Target, a helicase from Lactobacillales: MLNPAQFPAMSITTGGHTKDNLRQALDQAGIQCNAHADALFDDPRFTISPEPHAATVLFITVAELGLPKGANLPAIFAQAENSGLTLCPLELAVDLRLQWRDQGQSTNHDLHRHEAPQGAVTVASPVADPDPGQPKGYYLRNVGGQLWLRGYICDDEYIWQPADQFAFLSRK

Starting design, an 84-residue minibinder: SREERFREMFRAMMIYLRRLFEEAVEEGEPERARRALAGMEALAEAAAEGPEAIPRVMRAFYEALRSLGEPLNPFVPDLALELQ

Modelled complex:
């Protein structure tokens, strides 16, 4: 069903660094993090690939995955994998943030709409901790010219909206 | 710094809970208003135990939203801070 050529894509290099190197690179690039991002970095399940390698990231909305009414996070991940996509390691989300400097600026968001801000991208990563109070992965925003690497929380009751955009890996 | 990021997260969560409290008052819902205040108090208590408080603060925020019937929206704490 999904044709990778139909979606925006970005080639990045990932792997071959340490967590300390990644944090230093974020600081040097002027990229800000929230507290949830710190918790993900500190999680021992955030692992580093020993060798650099290329990866192709695809940007796909919930609706484009074939979920036109939205879905919870597990259903989105399952649909993506059933469609020939794979999830992004947490390391890859950081490398994507570092290499995606021209992300378009996000607009303001109404707190009661319960949807991702326009322009935000949630990086679909395997869930390290299923506890709903623990971060599930990163999301990427450009707020007024400031690039952010943020961790996010959600539970399985939250329904992501059809226009919410995710990043997945293209299968080789 | 980690300490600054923790304070920003805490502030964002408090801003959101306060808005829910204000809505409950405006709509004449005293039980919801009481639950919002209790959530704010629980959040403050969780935060008072220092930097290892992050999991406790997240838990307290989650429980406050559940008591109010609010979804655990992935973006709301950060967005609440941005709207200040």

The target site includes a polar stretch from Asn34 to Asp42, a loop from Asn108 to Pro117, the basic pair Arg141 and Arg150, and an aromatic-rich patch from Tyr152 to Trp160. All structures and binding changes here are computed by a model, not measured. Each variant is compared with the baseline, the best design so far. Swaps always refer to binder residues.

What does Leu72Ile do, where the binder's loop leucine rests on target Ile153, Cys154 and Asp155?

Result: Predicted affinity is about the same, and the baseline stays. Isoleucine touches the same residues, suggesting that either hydrophobic shape fits.

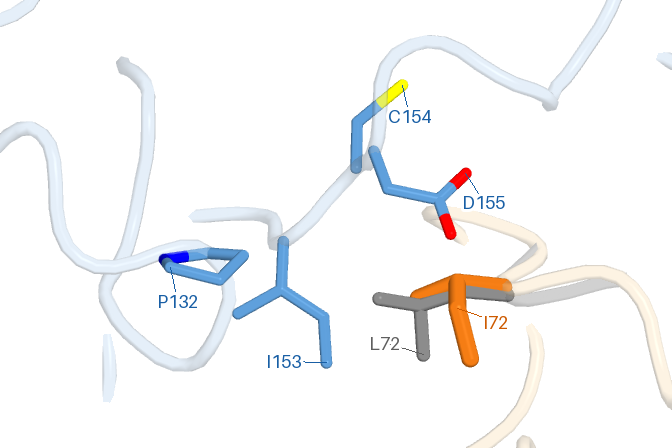
Leu72Ile, with the old side chain gray, the new one orange, and target residues including Ile153 and Cys154 blue. Only one of the repeated predictions is pictured each time, with dashes for its possible hydrogen bonds; some don't hold up in repeat predictions, and the text doesn't count them.

How does Arg5Phe fare, replacing a helix 1 arginine that lies along target Cys33 to Ala35, near Arg23, and salt-bridges Asp38?

Result: Predicted affinity falls. The binder shifts, and phenylalanine meets target His36. Losing the bridge to Asp38, plus binder Arg2's bridge to target Asp42, probably outweighs that contact.

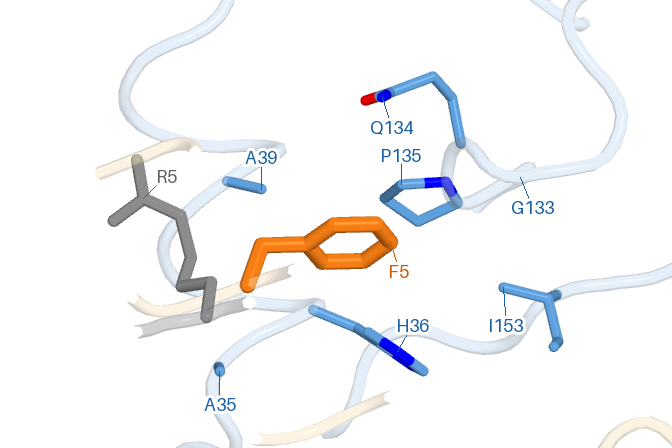
Arg5Phe near target Ala35 and His36, with the old binder laid onto the new pose.

What about Glu70Gln + Leu72Met + Asp78Phe? Glu70 grazes target His114, Leu72 covers target Ile153 to Asp155, and Asp78 in helix 4 hydrogen-bonds to target Asn34 and Tyr139 and salt-bridges Arg150.

Result: The predicted effect is negative. Met72 keeps leucine's partners, Gln70 has no lasting contact, and Phe78 only leans on target Asn34. The lost aspartate bonds are a plausible cause, though no swap is isolated.

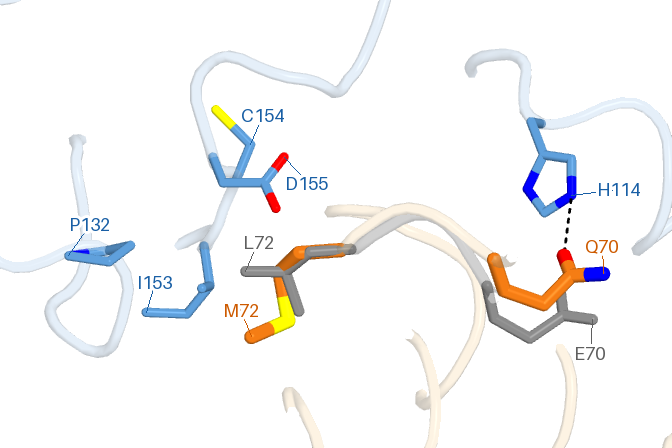
Leu72Met and Glu70Gln with target His114, Ile153 and Asp155.

Does Leu79Val matter, shortening a helix 4 side chain that touches target His109 and Pro117?

Result: Predicted affinity holds level, so leucine stays. Valine touches target His109 and Leu111, apparently trading one nonpolar contact for another.

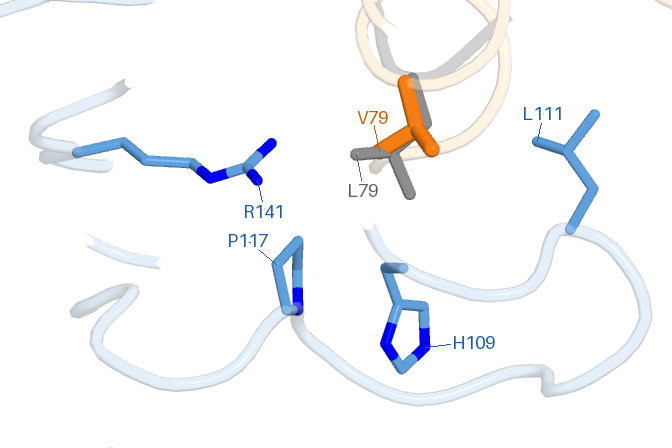
Leu79Val beside target His109, Leu111 and Pro117.

What follows from Asn73Ser + Pro74Asp + Glu82Asp? Asn73 hydrogen-bonds to target His114, Pro74 nestles among target Tyr152, Cys154, Tyr158 and Trp160, and Glu82 pairs with target Arg141 and Arg150.

Result: Predicted affinity falls sharply. The binder cannot be placed reliably, so its new contacts are unknown. Burying a charge in the aromatic patch could be costly, but the other swaps may contribute.

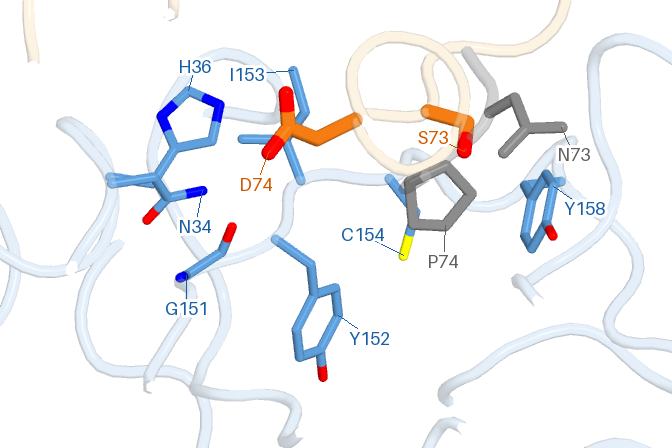
Pro74Asp and Asn73Ser with target Tyr152, Cys154 and Tyr158.

What does Asp78Leu do alone, at the aspartate bonded to target Asn34, Tyr139 and Arg150?

Result: Predicted affinity falls. Leucine lies against target Pro117 and Arg141 but cannot supply the hydrogen bonds or salt bridge. This polar, basic spot seems to prefer a carboxylate.

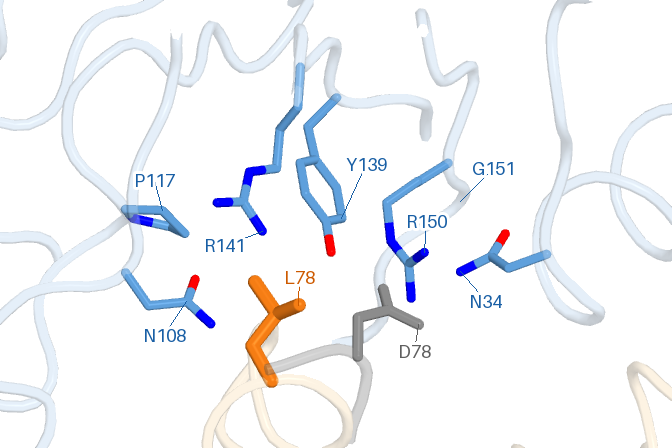
Asp78Leu among target Asn34, Tyr139, Arg141 and Arg150.

How about Pro55Arg, at a helix 3 proline that only brushes target Gln134?

Result: Predicted affinity rises, and this variant becomes the baseline. Arginine salt-bridges target Asp129 and hydrogen-bonds to Gln134 through both side chain and backbone. The polar contacts may help, as may removing proline from a helix.

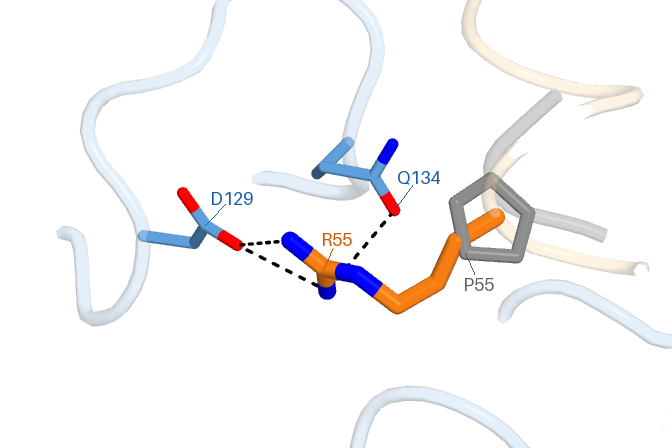
Pro55Arg with target Asp129 and Gln134.

What does Leu72Ile do on this baseline, where leucine still covers target Ile153 to Asp155?

Result: The predicted effect is neutral, and the swap is not kept. Isoleucine again holds the same partners, consistent with its similar size and chemistry.

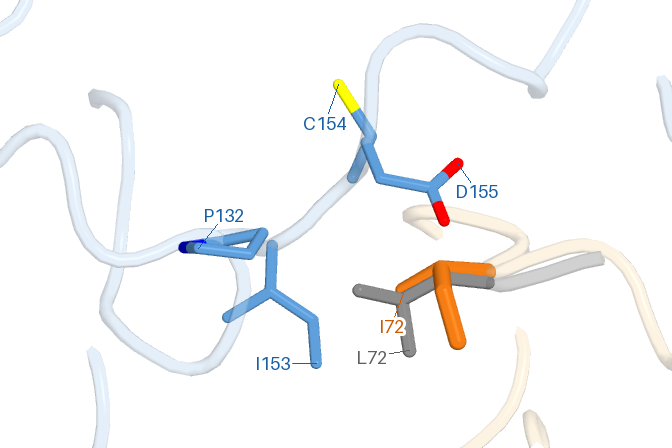
Leu72Ile against target Pro132, Ile153, Cys154 and Asp155.

What happens with Arg5Leu + Arg19Glu + Glu23Asp in helix 1? Binder Arg5 pairs with target Asp38, binder Arg19 touches target Leu111, and binder Glu23 hydrogen-bonds to target His112.

Result: The predicted effect is strongly negative. Leu5 meets target Asn108, Glu19 skims target Arg113 and His114, and Asp23 salt-bridges Arg113. Losing the Asp38 bridge may hurt, as with Arg5Phe, but the swaps cannot be separated.

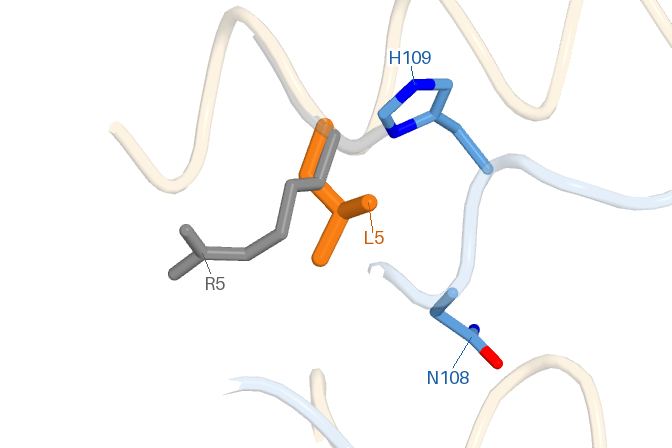
Arg5Leu near target Asn108 and His109, with the old binder laid onto the new pose.

And Arg55Leu + Phe61Ile + Pro74Phe? Arg55 bonds to target Asp129 and Gln134, Phe61 rests on target Ile153, and Pro74 sits in the aromatic patch.

Result: Predicted affinity falls steeply, and no trustworthy arrangement of the complex emerges. Phenylalanine may be too bulky for proline's place, or the loop may need proline's rigidity, but neither idea is tested alone.

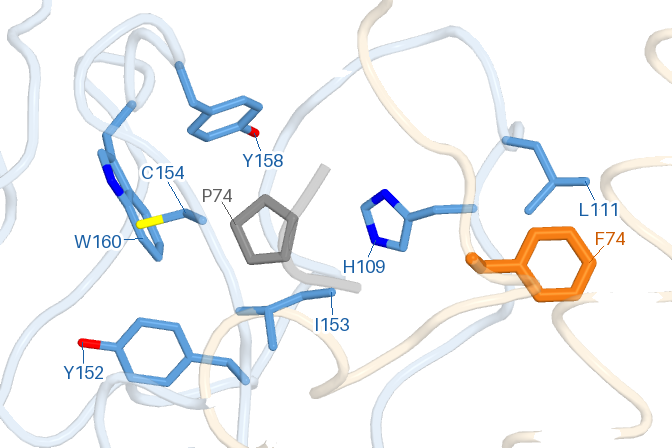
Pro74Phe laid onto the earlier design's pose, near target Tyr152, Tyr158 and Trp160.

What does Arg55Ser do, replacing the arginine bonded to target Asp129 and Gln134?

Result: Predicted affinity hardly moves, and arginine stays. Serine keeps a hydrogen bond to Gln134 without the salt bridge. The earlier gain therefore probably owes more to hydrogen bonding or proline's removal than to charge.

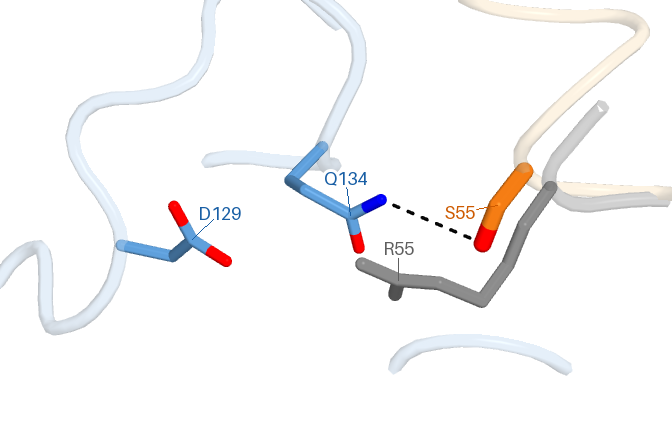
Arg55Ser with target Asp129 and Gln134.

How does Pro77Glu fare, at a helix 4 proline in faint contact with target His36?

Result: The predicted effect is positive, making this the baseline. Glutamate hydrogen-bonds to target Asn34 and His36, and its backbone to Arg150. These bonds plausibly suit the polar surface well enough to offset binder Arg66's lost bridge to target Glu157.

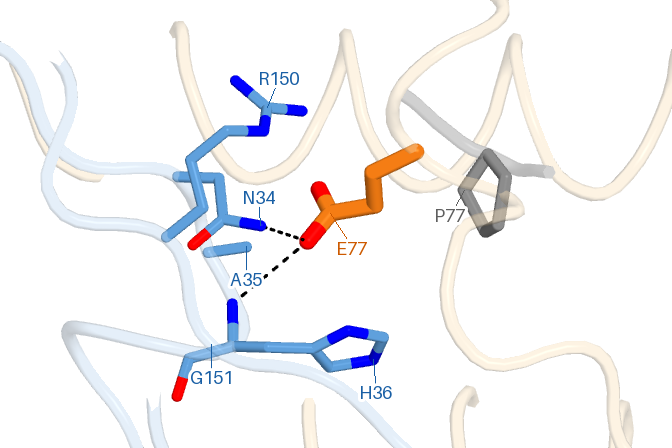
Pro77Glu beside target Asn34, His36 and Arg150.

What comes of Arg66Pro + Leu72Ile + Leu79Val? Arg66 now skims target Asp155 and Glu157, Leu72 covers target Ile153 to Asp155, and Leu79 touches target Leu111.

Result: There is a large fall in predicted affinity. Pro66 makes no stable contact, while Ile72 and Val79 keep similar partners. The binder shifts, and its Arg2 leaves target Asp38 and Asp42. Since the other swaps are neutral alone on earlier baselines, proline disrupting helix 3 is the likeliest cause.

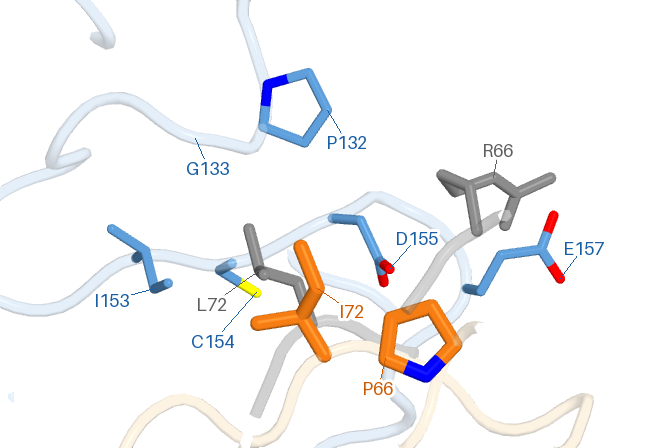
Leu72Ile and Arg66Pro with target Ile153, Asp155 and Glu157.

What about Met9Leu + Ile54His + Leu72Ile? Met9 and Ile54 both touch target Ala35, and Leu72 lies on target Ile153 to Asp155.

Result: Predicted affinity rises, and all three swaps enter the baseline. Leu9 touches target Ala35 and His36, Ile72 adds target Pro132, and His54 has no lasting contact. Binder Tyr16, Leu20 and Glu23 engage target Arg113, while binder Arg55 loses its salt bridge. A better-seated helix 1 may explain the gain, but no single swap can be credited.

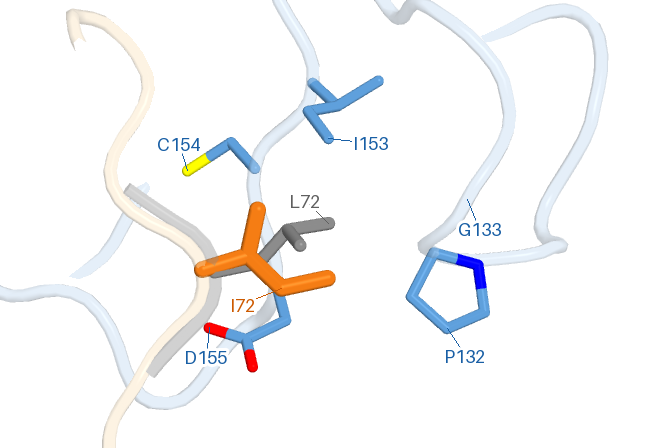
Leu72Ile with target Pro132, Ile153 and Asp155.

How does Tyr16His + Met58Leu + Glu82Ser turn out? Tyr16 leans on target Arg113, and Met58 on target His36, Gly133 and Ile153. Glu82 now touches target Asn108 and hydrogen-bonds to the His109 backbone.

Result: Predicted affinity falls a long way. His16 only grazes target Leu111, Leu58 touches target His36 and Pro135, and Ser82 loses steady contact. The shorter side chains may fail to reach their former partners, though each one's share is unknown.

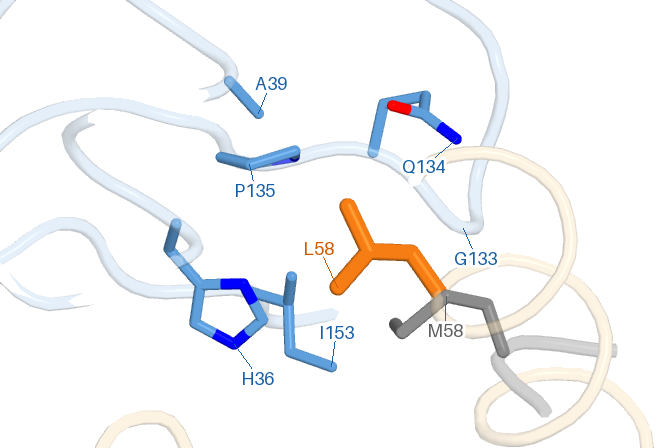
Met58Leu among target His36, Gly133, Pro135 and Ile153.

What does Glu8Arg + Leu9Arg + Ile72Pro do? Glu8 has no regular target partner, Leu9 touches target Ala35 and His36, and Ile72 covers target Pro132 and Ile153 to Asp155, with a backbone hydrogen bond to Asp155.

Result: The predicted effect is large and negative. The binder shifts, Arg8 stays unengaged, Arg9 keeps only target Ala35, and Pro72 makes just glancing contacts. Proline's lack of a backbone NH and the new charge at position 9 could both contribute.

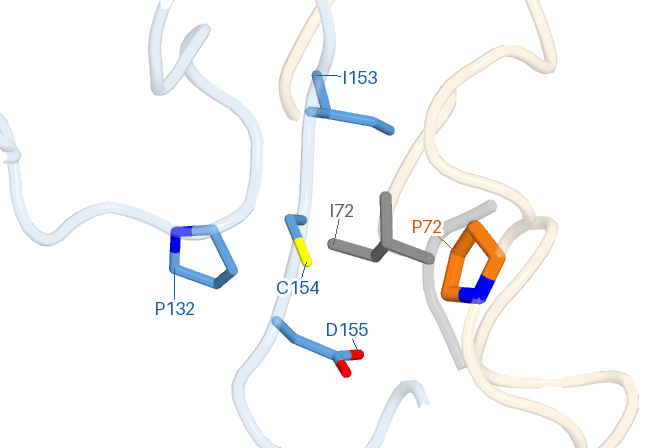
Ile72Pro with target Pro132, Ile153, Cys154 and Asp155.

Which design is best overall? It carries Met9Leu + Ile54His + Pro55Arg + Leu72Ile + Pro77Glu, and its predicted affinity is far above the starting design's.

Final design: SREERFRELFRAMMIYLRRLFEEAVEEGEPERARRALAGMEALAEAAAEGPEAHRRVMRAFYEALRSLGEPINPFVEDLALELQ

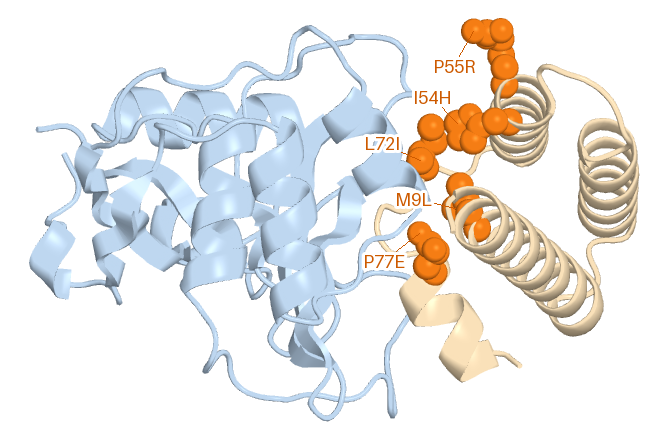
The final complex, with the target pale blue, the binder pale orange and the changed side chains as orange spheres.

What does this target want from a binder? The predictions favor a hydrophobic loop, with leucine or isoleucine at 72 against target Ile153, Pro74 in the aromatic patch, and Phe75 on target Pro117, Tyr139 and Trp160. Pro74 is changed only in combinations, and Phe75 never. Beside the loop, they favor acidic side chains: Glu77 for target Asn34, and Asp78 for target Tyr139, Arg141 and Arg150.

In helix 1, they favor Arg5 opposite target Asp38 and, less certainly, a nonpolar residue at 9, with binder Tyr16, Leu20 and Glu23 around target Arg113. Position 55 does better with arginine or serine than with proline, and combined swaps suggest keeping the reach of binder Met58 and Glu82. The predictions disfavor hydrophobic replacements at 5 and 78 and, on the evidence of combinations, removing Pro74 or adding proline at 66 or 72.